Changing a nanobody one side chain at a time against a Roadblock/LAMTOR2 protein

The target is a Roadblock/LAMTOR2 domain-containing protein from Mucorales, possibly just one domain of it: MESNFNQVCSRLFYSGLLVAMVTDRDGVVILKSSVCDEAKEAMIEPTMPTKFTIANNQASKLGLEHNKSIISVYEQYQVIQLDQSPLIITVIANSKANTGLFMNLGNDLLKLTEPLVNALNE

The starting nanobody, numbered sequentially along the chain rather than by an antibody scheme: QVQLVESGGGLVRPGGSLRLSCAASGSEDGALLFGWYRQAPGKQRELVARILSERRIRYADSVKGRFTISRDNAKNAVYLQMNSLKPEDTAVYYCNAFSLDGGGERYWGQGTQVTVSS

Predicted structure:
């Protein structure tokens, strides 16, 4: 039986989703769902969550309080990262796919994983 | 329904060691967060140690440096190595697991007695 996390993510693989994952701040993977095998997963930089932490710290110094997310668009990929301290959500999708779909996925993943964050704080 | 099986408790002299084990079964996503709690007679249950990942571990102050929590994801199991045991460590030790099944649930084992006495 496929996990609830995988079920939520898998609906978007046909819409351009490549990888969704939940990590801690050091990039240790807690949950992951991807469209394909190891070959496509090798495209994912293992330090991407730690680089988000650095970038988000800088983005939070703009006088608008804490930054919650960063969207990075590259030639072939887009990366949506959300801060759910002490966790980081990372979504990687095809750059030409609808960004709004992956923002919505990120919000759904925040809701799905919030009980884990609460358990960590108790 | 997650089921937890604890083992490794017993009677030991002060300064001795014990290793507790706990295996979880029945979870669709597996246990994401493991913990060990303890309760002495007439006292409230307290956290001993909790592990999300090898880099995200929390210990109670009273056991830091003496106890080590670890997990084996392939076996869906958690361990507590207890060294330099003291009489005040005497308690029933409970395994706890958290999973995202049903939107987030905690499961408890039946407990294993640890007694530290001369």
């Amino acid at each position: 039986m496929e996990s609830n996390f995988n079920q939520v993510c898998s609906r978007l693989f046909y819409s351009g989703l490549l990888v969704a994952m939940v990590t801690d701040r050091d990039g240790v993977v807690i949950l992951k769902s991807s469209v394909c095998d190891e070959a496509k997963e090798a495209m994912i930089e293992p330090t991407m969550p730690t680089k988000f932490t650095i970038a988000n710290n800088q983005a939070s110094k703009l006088g608008l309080e804490h930054n919650k997310s960063i969207i990075s668009v590259y030639e072939q990929y887009q990366v949506i990262q959300l801060d759910q301290s002490p966790l980081i959500i990372t979504v990687i999708a095809n750059s030409k796919a609808n960004t709004g779909l992956f923002m919505n996925l990120g919000n759904d993943l925040l809701k799905l994983t919030e009980p884990l964050v609460n358990a960590l704080n108790e | 329904q997650v089921q937890l099986v604890e083992s490794g408790g017993g009677l030991v002299r002060p300064g001795g060691s014990l290793r507790l084990s706990c295996a979880a079964s029945g979870s669709e996503d597996g246990a994401l967060l493991f913990g060990w709690y303890r309760q002495a007679p007439g006292k409230q249950r307290e956290l001993v140690a909790r592990i999300l990942s090898e880099r995200r571990i929390r210990y109670a102050d009273s056991v830091k440096g003496r106890f080590t929590i670890s997990r084996d994801n392939a076996k869906n199991a958690v361990y507590l190595q207890m060294n330099s045991l003291k009489p005040e460590d005497t308690a029933v030790y409970y395994c706890n697991a958290f999973s995202l099944d049903g939107g987030g649930e905690r499961y408890w084992g039946q407990g294993t007695q640890v007694t530290v006495s001369s």

Nothing here has been measured in a lab; every structure and every effect on binding is a model's prediction.

The first trial is S53T, in the binder's CDR2. The serine hydrogen-bonds to the target's D24 and rests against V28. Carrying S53T, the binder is predicted to bind more strongly than the starting design. Threonine keeps the hydrogen bond and nestles against the target's D24, V28 and I30. Its extra methyl group probably fills a little hydrophobic space while the hydroxyl goes on serving the aspartate. This version becomes the parent sequence, the one that new changes are made in and compared with.

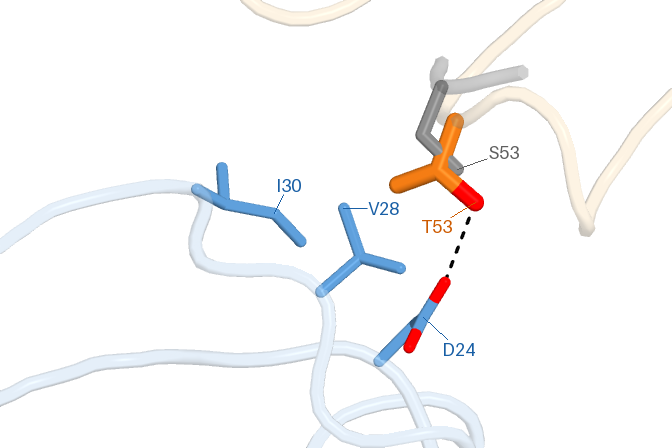
S53T beside target residues D24, V28 and I30, with the old side chain in gray, the new one in orange and the target's residues in blue. The close-ups each come from a single predicted structure, whose polar contacts are dashed; only those that persist from model to model count as bonds in the text.

Next comes L100R in CDR3, where the leucine's backbone hydrogen-bonds to the target's N4. When L100R is introduced into the parent sequence, predicted binding declines sharply. The arginine forms a salt bridge with the target's E2 and hydrogen-bonds to the backbones of M1, E2 and I30. But the binder's D29 and L32 lose the target's L31, and D29 gives up its bond to S3 and ends up near the like-charged E2. The new polar contacts seem to cost more than they return, and leucine stays.

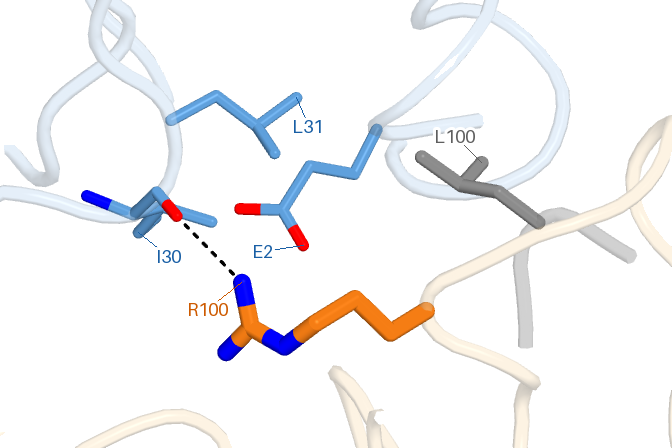
L100R with target residues E2, I30 and L31, the old binder laid onto the new pose.

F98M changes a CDR3 phenylalanine that lies against P115, L116 and A119 on a target helix. The predicted binding outlook is strongly negative. Methionine reaches the same residues, although the binder's T53 loses some of its close fit against the target's D24 and I30. A flexible chain is probably a poor substitute for a flat, rigid ring of this size.

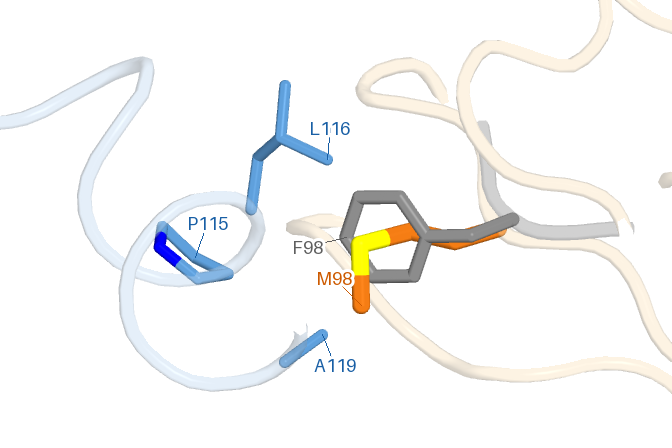
F98M with target residues P115, L116 and A119.

G103D puts an acid in place of a CDR3 glycine that only grazes the target's P115. In the model, the change hurts binding. The aspartate also just grazes P115, and the binder's D29 slips off the target's L31. The contacts explain little here; the loop may need glycine's backbone freedom.

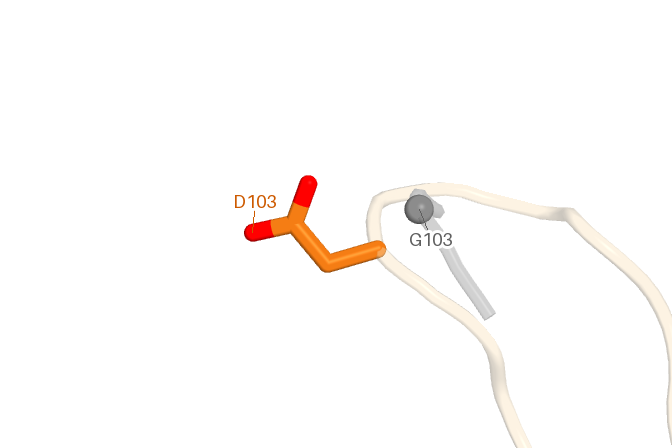
G103D, with no target residue close enough to be drawn.

In CDR1, D29W replaces an aspartate that hydrogen-bonds to the target's S3 and touches L31. It is predicted to make the binder bind much worse. Tryptophan leans on the target's E2 and keeps neither of the old contacts. A small polar side chain seems a better match for the target's N-terminal loop than a bulky ring.

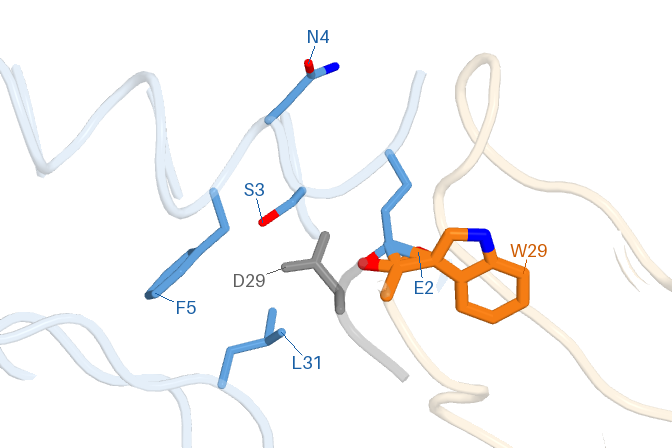
D29W with target residues E2, S3, N4, F5 and L31.

R58K swaps one positive residue for another at a CDR2 position with no lasting hold on the target. Relative to the parent sequence, computed binding is essentially unchanged. Lysine finds no regular partner either, so there is presumably little to gain or lose. The arginine is kept.

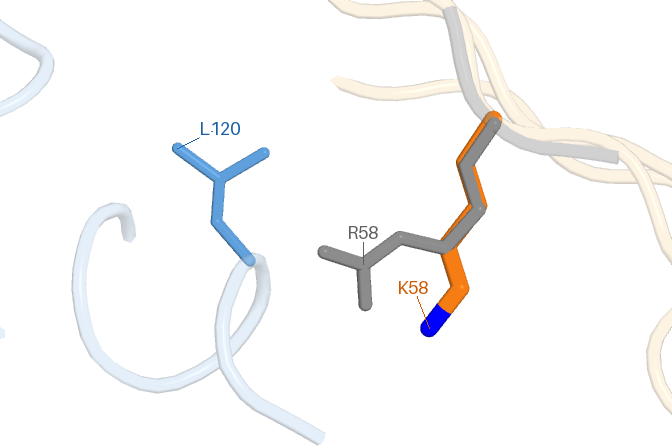
R58K with target residue L120.

F98W returns to the binder's phenylalanine over the target's P115, L116 and A119, this time with a larger ring system. Carrying F98W, the binder is expected to be far weaker than the parent sequence. Tryptophan covers the same residues, and the binder's D29 even gains hydrogen bonds to the target's N4, so the contacts do not account for the drop. Taken with methionine, it suggests that the site selects for phenylalanine's size and shape, beyond simply being hydrophobic.

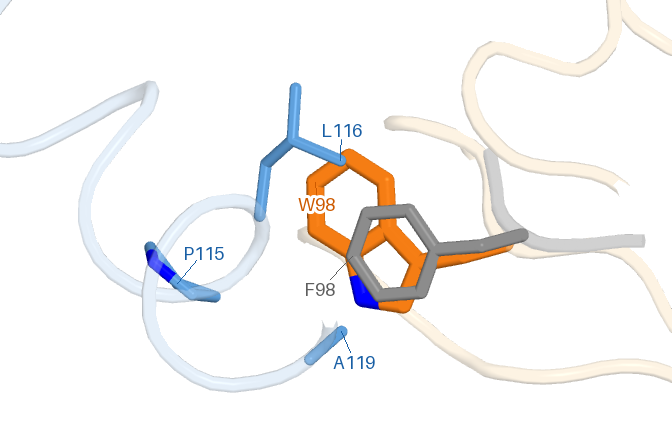
F98W with target residues P115, L116 and A119.

L52M alters a CDR2 leucine that sits among the target's I30, L116 and L120. With methionine there, modelled binding declines. The new side chain keeps those neighbours and also reaches the target's L87. Touching more is not the same as fitting better: branched leucine probably fills this hydrophobic spot more snugly, with less flexibility to give up on binding.

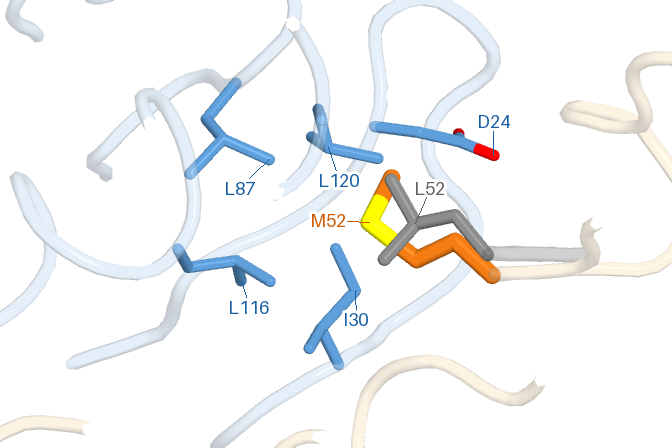
L52M with target residues D24, I30, L87, L116 and L120.

L32V shortens a CDR1 leucine in contact with the target's I30, L31 and L116. The binding outlook is likely neutral. Valine still meets all of them. Elsewhere the binder's D29 lets go of the target's S3 and L31, while its R50 and R58 gain hydrogen bonds to the target's backbone. The position appears to tolerate a smaller hydrophobic residue, but with no clear gain the parent sequence keeps leucine.

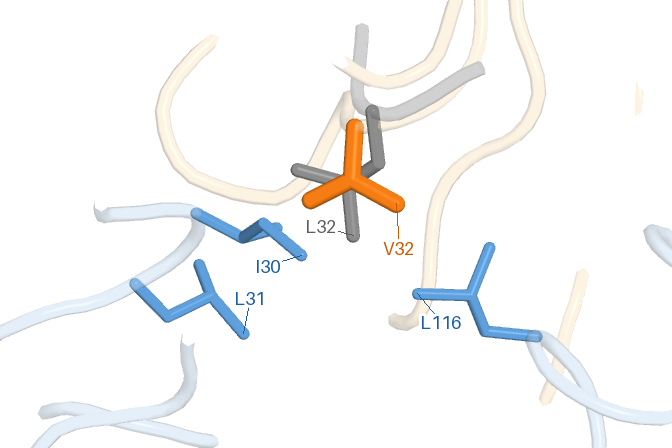
L32V with target residues I30, L31 and L116.

Next door, L33F enlarges a binder leucine that rests on the target's A119 and L120. The change is predicted to hurt binding badly. The model can no longer place the binder with confidence, so there are no new contacts to read. A plausible reason is that the ring needs more room than exists this close to the helix.

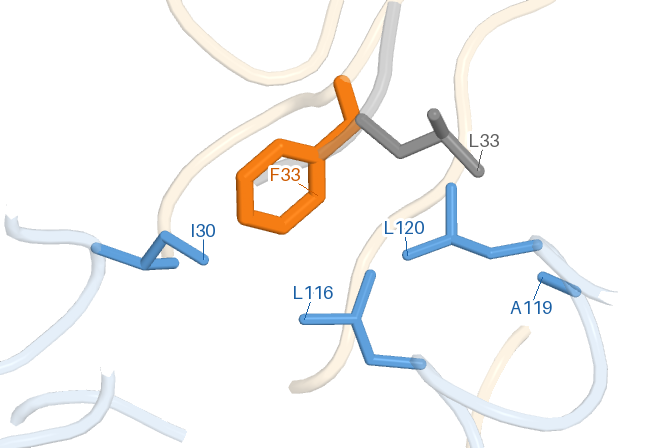
L33F with target residues I30, L116, A119 and L120.

D29L replaces the binder's aspartate, the partner of the target's S3 and L31, with a hydrophobic residue of similar size. This is expected to make it bind worse. Leucine merely brushes L31, and its side chain cannot hydrogen-bond to S3. Like tryptophan, it seems to give up a polar contact without finding a good hydrophobic seat in return.

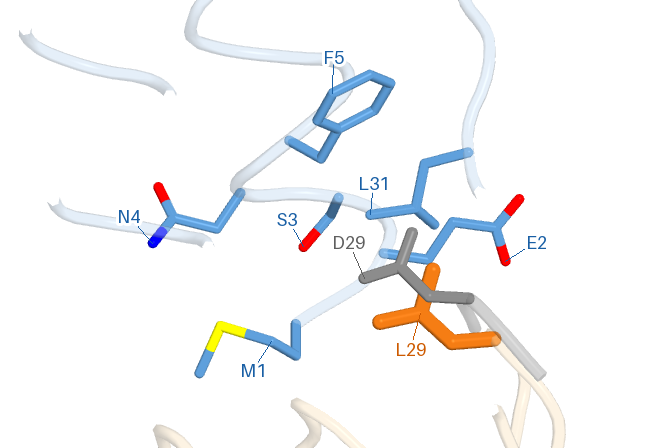
D29L with target residues M1, E2, S3, N4, F5 and L31.

R56L removes the charge from a CDR2 arginine that lies alongside the target's D24. Compared with the parent sequence, the binder is improved in predicted binding. Leucine settles against the target's P86, and the binder's R50 and R58 gain hydrogen bonds to the backbone of E122, the target's C-terminal residue. The binder's D29 loses the target's L31, and its R106 loses a bond to the backbone of A119. The arginine had shown no salt bridge with D24, so trading it for a nonpolar contact with proline may be a good bargain. The parent sequence is now S53T/R56L.

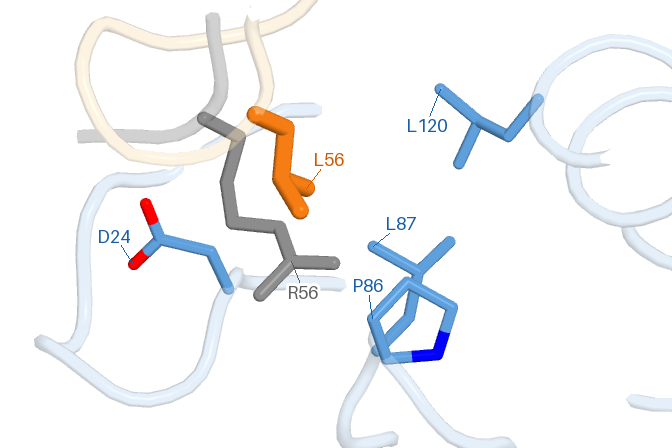
R56L with target residues D24, P86, L87 and L120.

L32I moves the branch point of the binder's leucine, which in this parent sequence touches the target's L31 and L116. Carrying L32I, the binder is probably no stronger or weaker. Isoleucine holds on to L116 but not L31. As with valine, the exact aliphatic shape appears to matter little, and the change is not kept.

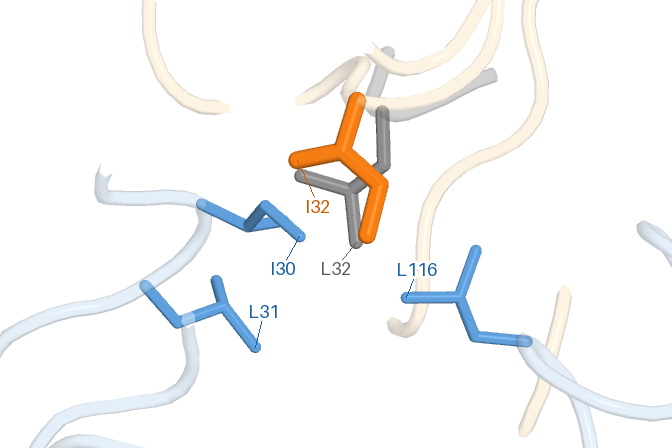
L32I with target residues I30, L31 and L116.

L100F changes the CDR3 leucine, which now rests against the target's T113 and P115. When the ring is introduced, predicted binding falls. Phenylalanine contacts the target's L31, T113 and L116, while the binder's L32 loses L31 and L116 and its D29 loses the bond to S3. The binder's D101 picks up S3 instead. Like arginine, this larger side chain seems to win its contacts by unsettling CDR1.

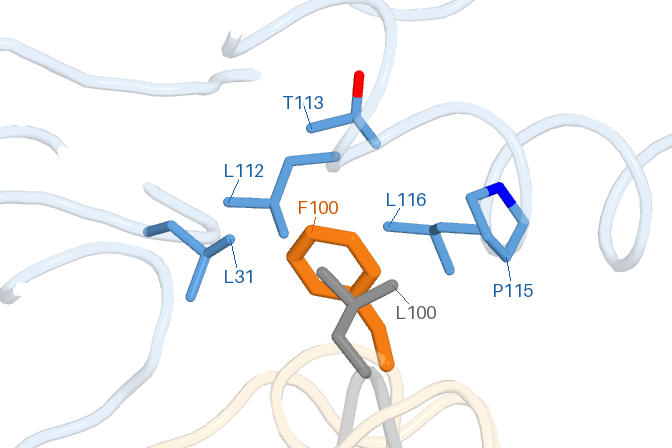
L100F with target residues L31, L112, T113, P115 and L116.

R55S trims a CDR2 arginine that lies against the target's D26 and forms a salt bridge with it. The computed binding outlook is neutral. Serine hydrogen-bonds to D26, and the binder's L32 gains contact with the target's I30. Either the hydrogen bond makes up for the salt bridge or neither is worth much. The parent sequence stays as it is.

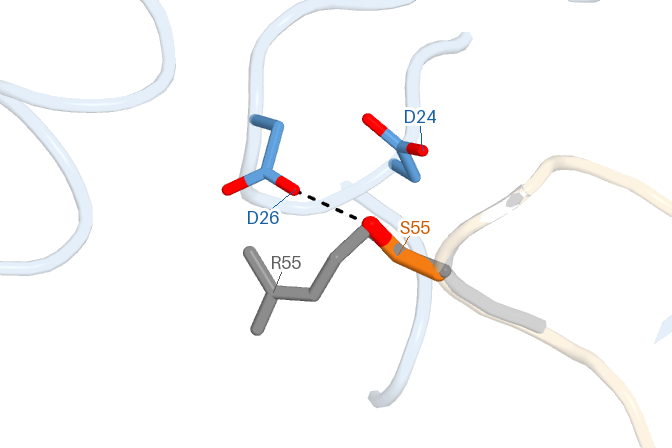
R55S with target residues D24 and D26.

T53L revisits the binder's threonine, bonded to the target's D24 and tucked against V28 and I30. The change is predicted to hurt binding severely. No reliable arrangement of the complex emerges. Leucine is bigger and has no hydroxyl, so it probably crowds the site while leaving D24 without its partner.

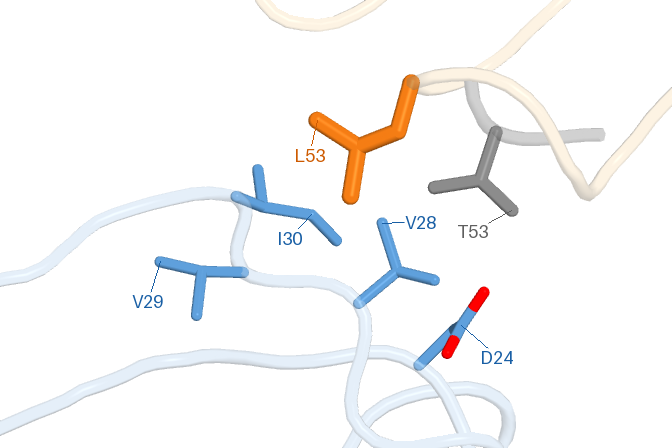
T53L with target residues D24, V28, V29 and I30, the variant laid onto the earlier design's pose.

R55G removes the side chain that pairs with the target's D26 altogether. By the model's account, the binder binds about as well as before. Glycine makes only a glancing contact with the target's D24 and none with D26. That suggests neither the salt bridge nor serine's hydrogen bond contributes much, as is common for charge pairs exposed to water. Arginine remains.

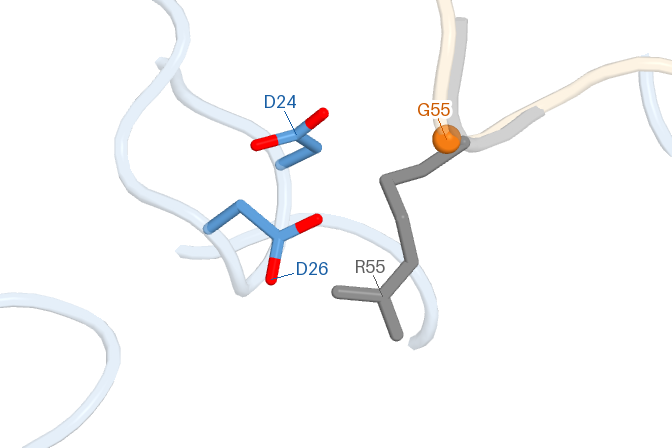
R55G with target residues D24 and D26.

F98T puts a small polar residue where the binder's ring covers the target's P115, L116 and A119. Relative to the parent sequence, predicted binding is greatly impaired. The model cannot settle on a position for the binder. Threonine would leave much of that hydrophobic surface uncovered, which fits the idea that the site needs something shaped very like phenylalanine.

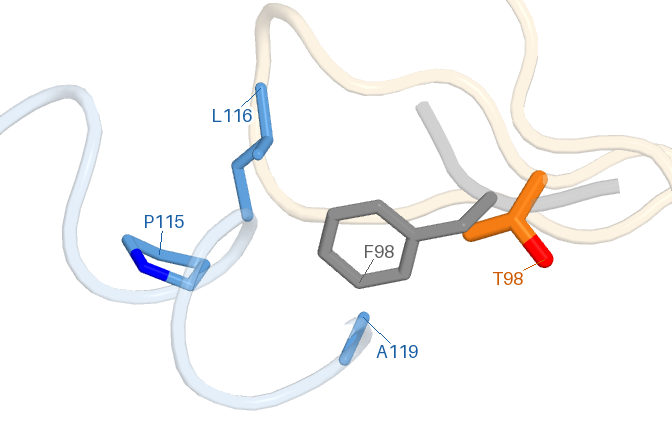
F98T with target residues P115, L116 and A119.

T53N offers a different polar group in place of the threonine that meets the target's D24, V28 and I30. Carrying T53N, the binder is predicted to be much weaker than the parent sequence. Asparagine still hydrogen-bonds to D24 but loses the close fit against V28 and I30. The binder's L52 also comes off the target's L116, and its D29 off S3. The hydrogen bond alone is evidently not enough; of the residues tried, only threonine combines it with a compact nonpolar group.

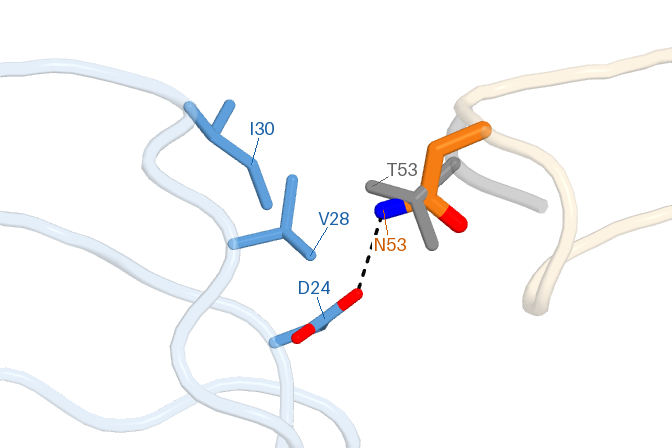
T53N with target residues D24, V28 and I30.

The best design overall is S53T/R56L, which has a confidently modelled interface and is predicted to bind far better than the starting nanobody: QVQLVESGGGLVRPGGSLRLSCAASGSEDGALLFGWYRQAPGKQRELVARILTERLIRYADSVKGRFTISRDNAKNAVYLQMNSLKPEDTAVYYCNAFSLDGGGERYWGQGTQVTVSS

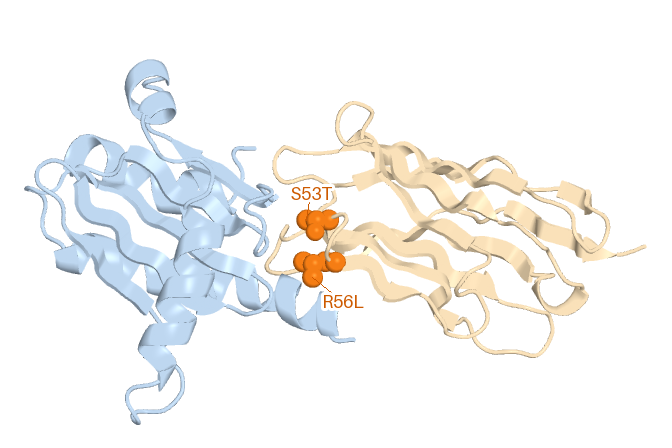
The whole final complex, with the target in pale blue, the binder in pale orange and the side chains that differ from the start as orange spheres.

The predictions favor a binder that closely fits the hydrophobic surface formed by the target's I30 and its helix residues P115, L116, A119 and L120. On the binder, that means phenylalanine at 98 and leucines at 33 and 52, with another leucine at 100 beside the helix. Around this core they favor threonine at 53, bonding to the target's D24 while touching V28 and I30, leucine at 56 against P86, aspartate at 29 near S3, and glycine at 103. The binder's R50, R58 and R106 add polar contacts at the target's C-terminal end, though these trials do not establish their worth.

There is predicted latitude at binder position 32, which accepts valine or isoleucine, at 55, which can do without a side chain, and at 58, where lysine was neutral before R56L. The things to avoid are larger side chains at 33 and 100, any of the tested departures from phenylalanine at 98 or threonine at 53, methionine at 52, hydrophobic residues at 29 and an acid at 103. On this target, the predictions reward a good fit more than an added contact or salt bridge.